# A nanobody on a phage baseplate plug protein

The surface this nanobody covers is a patchwork of loops, a short helix and exposed strands, rich in aromatic and aliphatic side chains and bordered by both ends of the target chain. The target is a phage baseplate plug family protein from a bacterial source, and the sequence used may be one domain of it.

Target sequence: MEINIIDLKSSDIPCRKKLTIKDETFLLDIKYRGYDERLVVDLYDEFENILGVGEKLVFGVPVFYYMLFDTKGNYNAKFPKQYIIPWSEDGKEKEINLENLGKEWFLGIFDI

Starting nanobody: EVQLVESGGGLVQAGGSLRLSCVASGIDVESSTLAWYRQPPGNERDWVATIILLFTDYADSVKGRFTVSRDNAKNTLYLQMNSLEPEDTATYYCWDRKRNIWGQGTLVTVSS

Predicted starting complex, target first:
């Protein structure tokens, strides 16, 4: 399985990444939230309209998963048409923390 | 050619358990977004569960009773159904989101 990876390392945080997913442009803000020691993301469309804010990064969990699908499983067309998932090269769970970003784990882009 | 083939349905008493299987060919179960749906007699298909890599999610009506999993070596998706209720009576289908391909279904009848 080939995995497209968002180019990130710990020294980049906080940052904004401009993503092109299926010919649509999105802005992804990645930041460290000190009070709970979590990496979190905010997602915007190309015009900086808010799609989602404050999503904690959890290994193997699609970013903003609960906003991607309605209760019937229909996809929300405002969101990227690929998943953004914290992942690892060997597919085994890693601790999602700042120190290990780009070493043990990364943000991958996956087909829906 | 992609095919999904469900099995494991049958008649079971309320409170009982069944394990459904969905054998896939032409796709790799490990890297696919797969779901279980069910169609009660005379009704629409309703979403039951989804699996994306290691992430799983369930309809509220089955949370805590049903578990989706897969065996990558057998290229098979499973639905373990526990504490079955008459309302769970339906034809159960597996579904490949990317290709919009359904299996033929397997009937589960839960008697009171």
């Amino acid at each position: 399985m080939e995995i497209n990876i968002i180019d990130l390392k710990s020294s980049d945080i906080p940052c904004r990444k401009k993503l092109t997913i299926k010919d649509e442009t999105f802005l992804l803000d990645i930041k460290y939230r000190g009070y709970d020691e979590r990496l979190v993301v905010d997602l915007y469309d190309e015009f900086e309209n808010i799609l989602g804010v404050g999503e904690k990064l959890v290994f193997g969990v699609p970013v903003f998963y609960y906003m991607l699908f309605d209760t019937k499983g229909n996809y929300n067309a405002k969101f990227p048409k690929q998943y953004i998932i914290p992942w690892s090269e060997d597919g085994k769970e890693k601790e999602i923390n700042l120190e290990n970003l780009g070493k043990e784990w990364f943000l991958g882009i996956f087909d829906i | 050619e992609v095919q999904l083939v469900e099995s494991g349905g049958g008649l079971v008493q309320a409170g009982g358990s069944l394990r459904l299987s969905c054998v896939a060919s032409g796709i790799d179960v490990e890297s696919s977004t797969l779901a279980w749906y069910r169609q009660p007699p005379g009704n629409e298909r309703d979403w039951v569960a989804t699996i994306i890599l290691l992430f799983t999610d369930y309809a509220d009506s089955v949370k805590g009773r049903f578990t989706v999993s897969r065996d990558n070596a057998k290229n098979t998706l499973y639905l373990q159904m526990n504490s079955l209720e008459p309302e769970d009576t339906a034809t159960y289908y597996c579904w490949d989101r990317k290709r919009n391909i359904w299996g033929q279904g397997t009937l589960v009848t839960v008697s009171s």

Residues are numbered sequentially along each chain, without an antibody numbering scheme. Every structure here is a model, and every effect on binding is predicted from those models rather than measured.

In the starting complex, the binder's CDR2 lays I52, L53, L54 and F55 across the target's M1, V61, P62, Y65, Y83, W87 and F110. Binder D57 hydrogen-bonds to target Y65. From CDR1, S31 touches target M1 and T33 hydrogen-bonds to target Y83. From CDR3, R97 reaches the target's F69, G73 and I112, while K98 pairs with target D111. Each design adds one mutation to the best design so far, initially this starting sequence.

## Design 1: T50F

T50F, within the binder's CDR2, is predicted to disfavor binding to the target. The threonine only grazes Y65 on the target's helix. With phenylalanine, no reliable bound arrangement emerges, so there are no new contacts to inspect. One possible reading is that a light contact need not mean there is room for a ring.

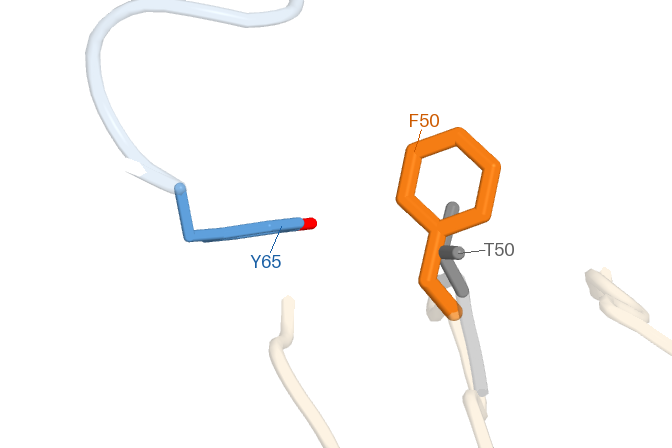
T50F beside target Y65, with the old side chain in gray, the new one in orange and target residues in blue. Each close-up shows one of several predicted models, with close polar atoms joined by dashes; some don't hold up in repeat predictions, and the text doesn't count them.

## Design 2: F55Y

Once F55Y is made, the binder is expected to grip the target far more loosely than the best design so far does. Binder F55, in CDR2, rests against the target's V61, P62 and Y65, and the tyrosine version cannot be placed on the target with any certainty. The only addition is a hydroxyl, which may crowd this largely nonpolar site or be buried without a partner.

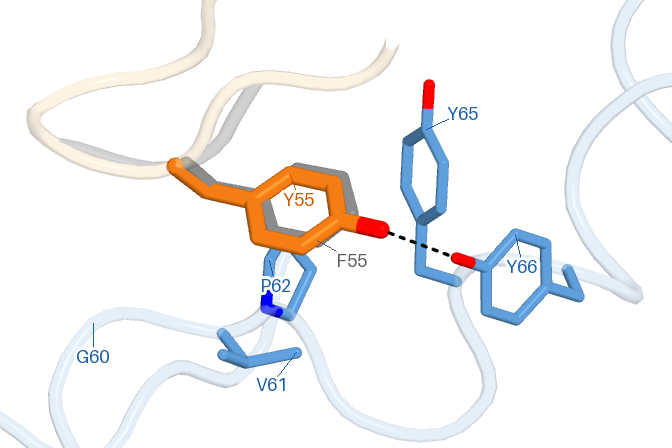
F55Y with target G60, V61, P62, Y65 and Y66.

## Design 3: D57T

Within the binder, the D57T change decreases predicted affinity for the target. The CDR2 aspartate both leans on target Y65 and hydrogen-bonds to it. Threonine keeps the touch but loses the bond, and a new contact between binder R97 and target Y75 does not compensate. The carboxylate probably offers a reach and geometry that threonine's hydroxyl cannot match.

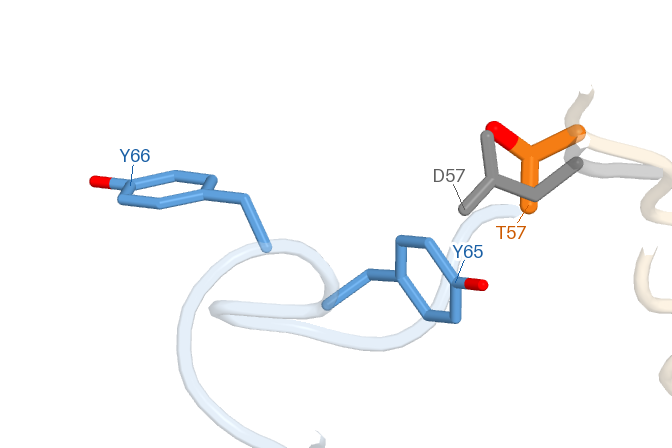
D57T with target Y65 and Y66.

## Design 4: F55E

When F55E is introduced into the best design so far, predicted binding is greatly weakened. The phenylalanine's fit against target V61, P62 and Y65 gives way to a model with no dependable binding mode. Glutamate is costly to strip of water, and these neighbors offer no positive charge in return, which probably explains the loss.

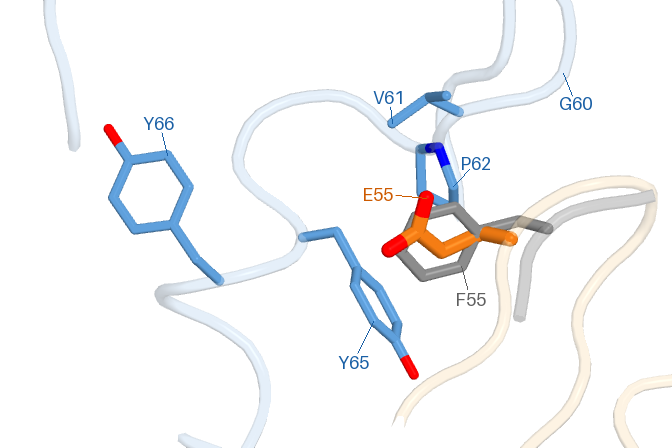
F55E among target G60, V61, P62, Y65 and Y66.

## Design 5: I52A

I52A, in the binder's CDR2, strongly disfavors binding in the prediction. Isoleucine sits among the target's P62, Y65 and Y83, linking a loop, the helix and a strand. The alanine variant finds no convincing placement. A lone methyl group presumably leaves too much of this hydrophobic space empty.

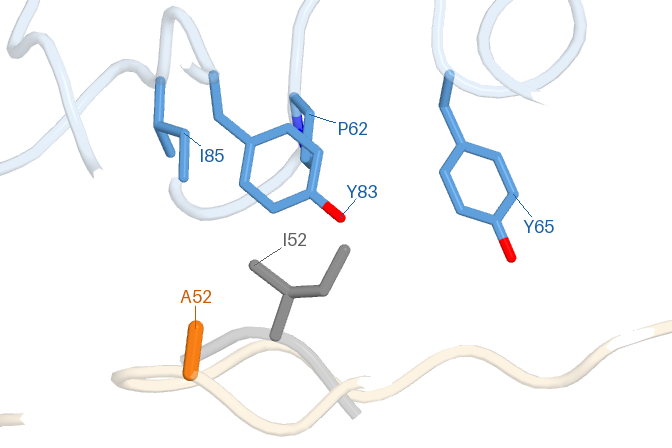
I52A with target P62, Y65, Y83 and I85.

## Design 6: I52L

With I52L in place, the binder's modelled grip is much looser than that of the best design so far. Leucine matches isoleucine in size and hydrophobicity, yet the complex becomes too uncertain to show whether it reaches target P62, Y65 and Y83. Leucine branches one carbon farther from the backbone, so the site appears to select for shape as well as volume.

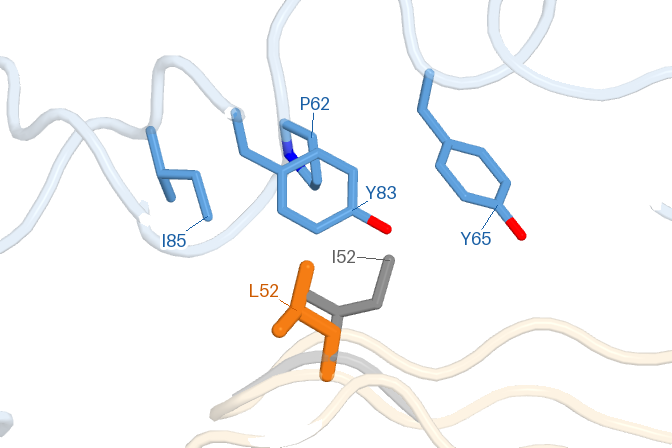
I52L among target P62, Y65, Y83 and I85.

## Design 7: L53F

The binder's L53F change sharply decreases its computed affinity. This CDR2 leucine nestles against target M1, W87 and F110, whereas the phenylalanine variant yields no trustworthy complex. Aromatic neighbors do not guarantee that another ring will fit, and this one may be too broad and rigid for the space.

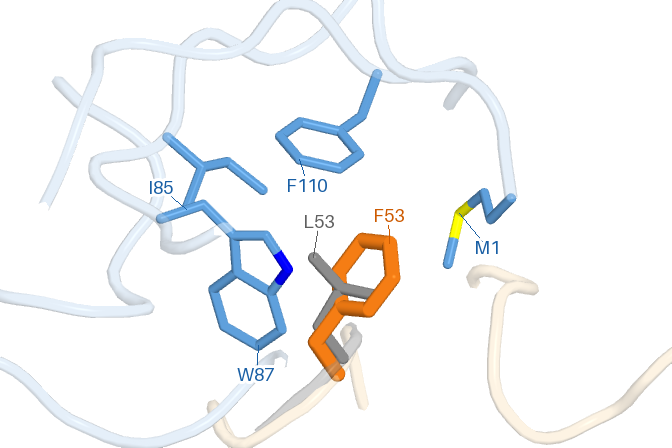
L53F with target M1, I85, W87 and F110.

## Design 8: F55L

When F55L is introduced, predicted binding is weakened. Leucine retains the phenylalanine's partners, target V61, P62 and Y65. Nearby, binder L53 gains target I85, while binder L54 gains target F59 and a backbone hydrogen bond to target G60. These additions do not explain the decline. Leucine plausibly does better than tyrosine or glutamate because it stays nonpolar, but covers the patch less fully than a flat phenyl ring.

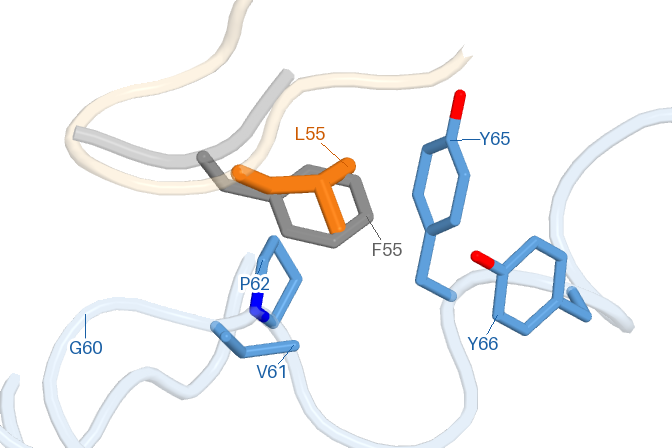
F55L beside target G60, V61, P62, Y65 and Y66.

## Design 9: L53K

L53K, within the binding region of the nanobody, is predicted to disfavor binding heavily. Leucine's contacts with target M1, W87 and F110 have no counterpart to examine, because the lysine variant does not settle into a credible complex. Lysine would bring a charge into a greasy pocket. Together with L53F, this suggests a need for a side chain that is both compact and nonpolar.

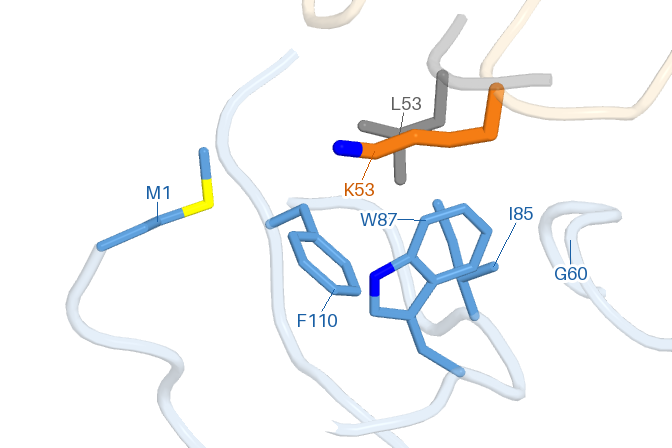
L53K with target M1, G60, I85, W87 and F110.

## Design 10: K98V

Once K98V is made, the binder is expected to hold the target more loosely than the best design so far does. The CDR3 lysine forms a salt bridge with D111, near the target's C-terminus. Valine gives this up and touches target I112 instead, while binder L53 picks up target I85. At this spot, charge pairing seems to be worth more than a little extra hydrophobic contact.

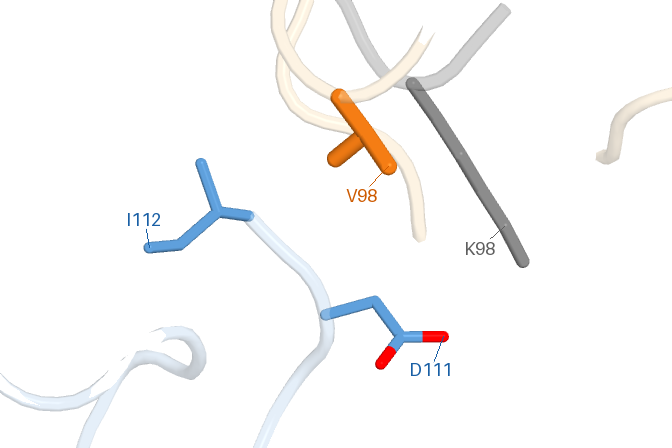
K98V with target D111 and I112.

## Design 11: R97V

Within the binder, R97V leaves predicted affinity about the same. The CDR3 arginine lies against target F69 and I112 and hydrogen-bonds to the backbone of target G73. Valine keeps only the F69 contact, so the arginine's charge and hydrogen bond apparently bring little net benefit. With no gain, the mutation is not carried forward.

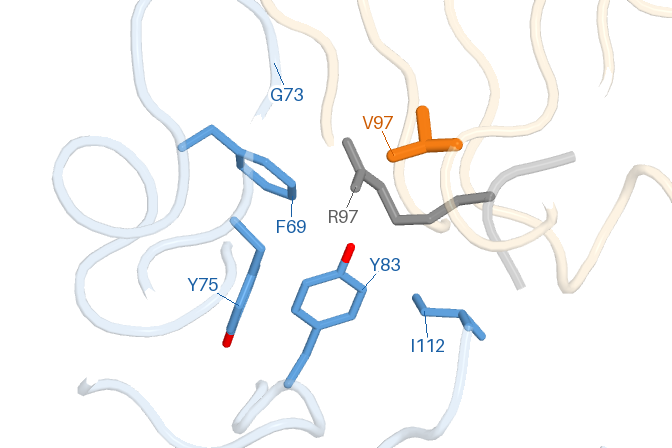
R97V with target F69, G73, Y75, Y83 and I112.

## Design 12: I52V

When I52V is introduced into the best design so far, computed binding is weakened. Valine still meets target P62 and Y83 but no longer reaches Y65, and binder D57 loses its hydrogen bond to that same tyrosine. Binder L53 and L54 gain target I85 and F59, respectively, without making up the difference. Valine shares isoleucine's branching next to the backbone, which may be why it costs less than alanine or leucine, but it is a carbon short.

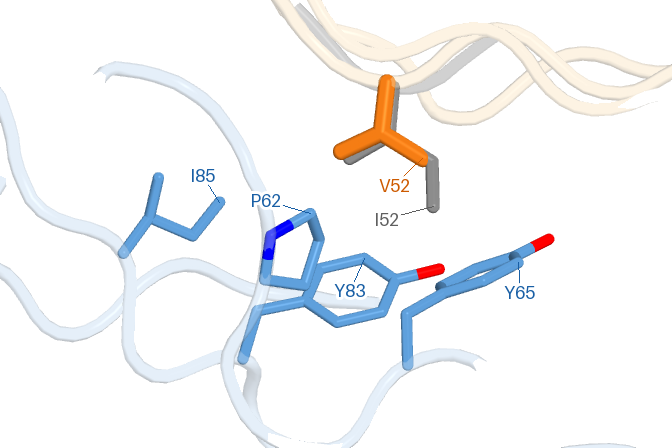
I52V beside target P62, Y65, Y83 and I85.

## Design 13: T33I

T33I, in the binder's CDR1, is predicted to disfavor binding. Threonine's hydrogen bond to target Y83 is replaced by nonpolar contact with target Y83 and I112. Binder I52 loses its contact with Y83, and binder R97 trades target I112 for Y75. The likely costs are the missing hydroxyl and a bulkier group that unsettles its neighbors.

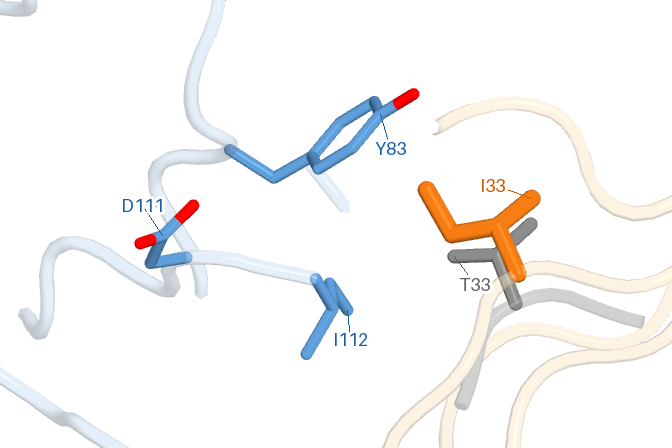
T33I with target Y83, D111 and I112.

## Design 14: T33K

With T33K made, the binder is expected to grip far more loosely than the best design so far. Where threonine hydrogen-bonds to target Y83, lysine leaves the binding mode unresolved. Lysine can also donate hydrogen bonds, and target D111 is in the vicinity, but its long, charged side chain is probably ill-suited to such close quarters.

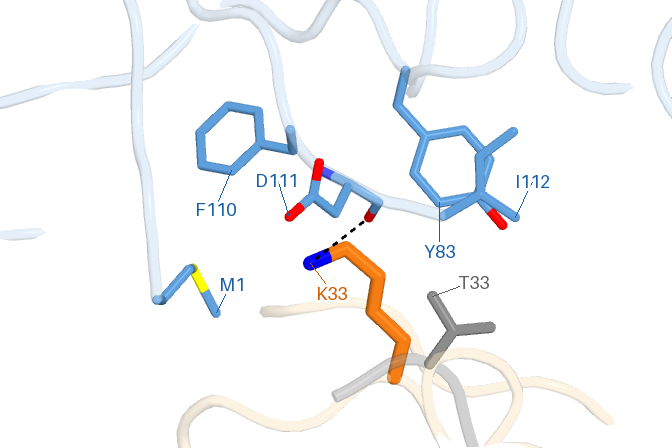
T33K with target M1, Y83, F110, D111 and I112.

## Design 15: L54I

The L54I change in the binder's CDR2 increases predicted affinity for the target. Leucine touches only target W87, whereas isoleucine keeps that contact and also meets F59 and G60 in a target loop. Moving the branch toward the backbone seems to put the same amount of hydrocarbon where more of the target can meet it. This becomes the best design so far.

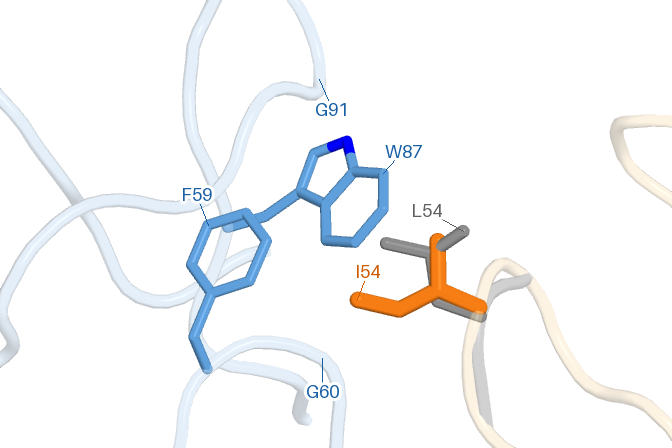
L54I with target F59, G60, W87 and G91.

## Design 16: R97W

When R97W is introduced into the design carrying L54I, predicted binding is improved. Tryptophan gives up arginine's contact with target I112 and its bond to the target G73 backbone. It keeps target F69, adds Y75 and hydrogen-bonds to Y83. Elsewhere, binder T33 gains a hydrogen bond to the backbone of target I112, and binder L53 makes added contact with target M1 and I112.

Valine suggested that arginine is dispensable here. The indole appears to go further by spanning the aromatic neighbors while still offering a hydrogen-bond donor. R97W is carried forward with L54I.

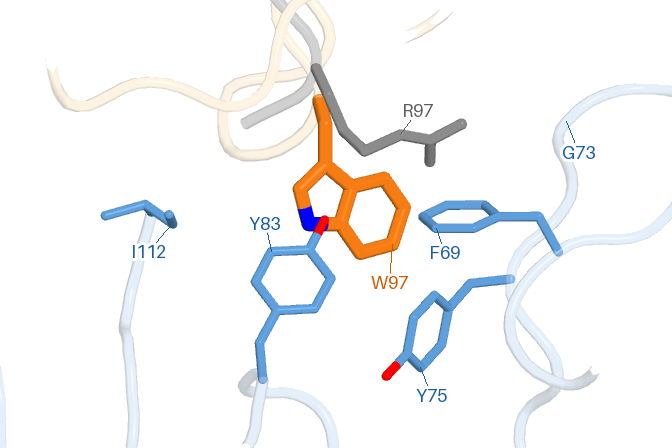
R97W among target F69, G73, Y75, Y83 and I112.

## Design 17: S31N

S31N, in the binder's CDR1, has a roughly neutral influence on predicted binding. Serine and asparagine both touch target M1, and the amide finds no new partner. The position seems to accept either small polar residue, and serine is retained.

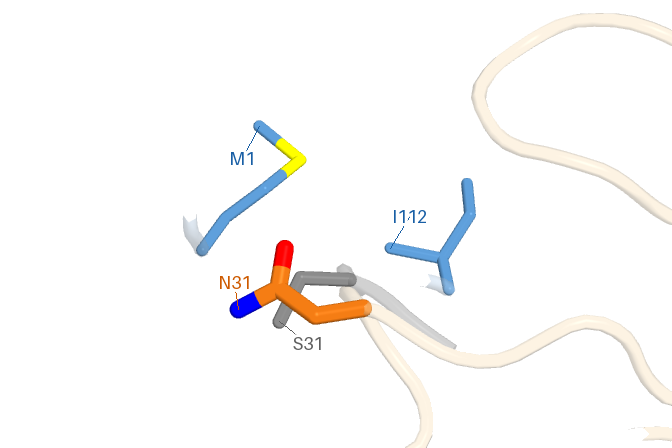
S31N with target M1 and I112.

## Design 18: T33S

Once T33S is made, the binder is expected to grip the target more tightly than the best design so far, which carries L54I and R97W. Serine preserves threonine's contact and hydrogen bond with target Y83. It loses the bond to the target I112 backbone but lies against that residue instead. Binder W97 gains target K81, and binder K98 adds close contact with target D111.

Shedding a methyl while keeping the hydroxyl may let the surrounding residues settle closer. That fits the losses with the larger isoleucine and lysine, although those were tried on the starting sequence. T33S is kept.

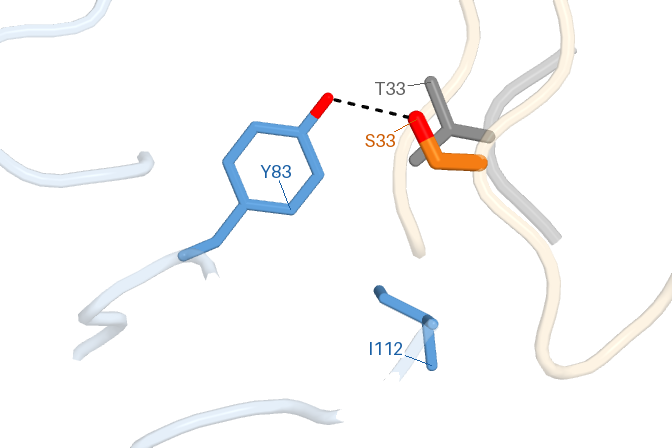
T33S with target Y83 and I112.

## The resulting complex

The best design overall combines T33S, L54I and R97W, and its predicted binding is far better than that of the starting nanobody.

Final nanobody: EVQLVESGGGLVQAGGSLRLSCVASGIDVESSSLAWYRQPPGNERDWVATIILIFTDYADSVKGRFTVSRDNAKNTLYLQMNSLEPEDTATYYCWDWKRNIWGQGTLVTVSS

Its modelled interface is well defined and also involves unmutated framework residues: binder Y37 hydrogen-bonds to the backbone of target G73, and binder E44 forms a salt bridge with target K72.

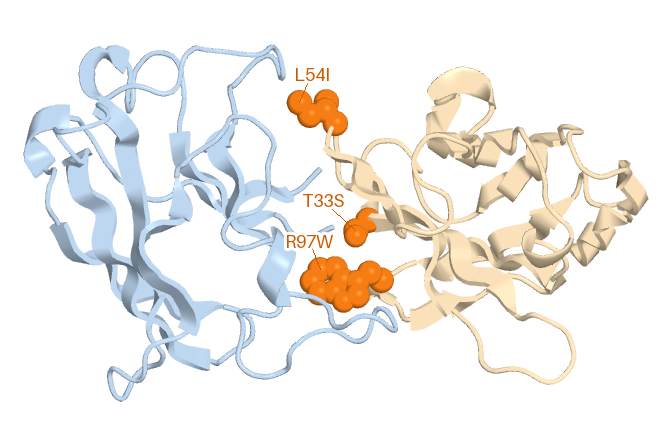
The whole final complex, with the target in pale blue, the binder in pale orange and the side chains that differ from the start as orange spheres.

## What this target wants from a binder

The predictions favor a precisely shaped hydrophobic core in the binder's CDR2: I52 among target P62, Y65 and Y83; L53 against target M1, W87 and F110; I54 across target F59, G60 and W87; and F55 over target V61, P62 and Y65. Even conservative swaps matter here, since isoleucine outperforms leucine at both 52 and 54.

Around this core, the models favor a small hydroxyl side chain at binder position 33 for target Y83, aspartate at 57 for target Y65, and lysine at 98 for target D111. At binder position 97 they prefer tryptophan, whose broad ring suits the target's F69, Y75 and Y83. Position 31 accepts serine or asparagine.

The predictions argue against lysine at binder positions 33 and 53, polar or charged replacements for F55, phenylalanine at 50 or 53, and shortening or reshaping I52. They also discourage trading the polar partners of target Y65, Y83 and D111 for nonpolar contact alone.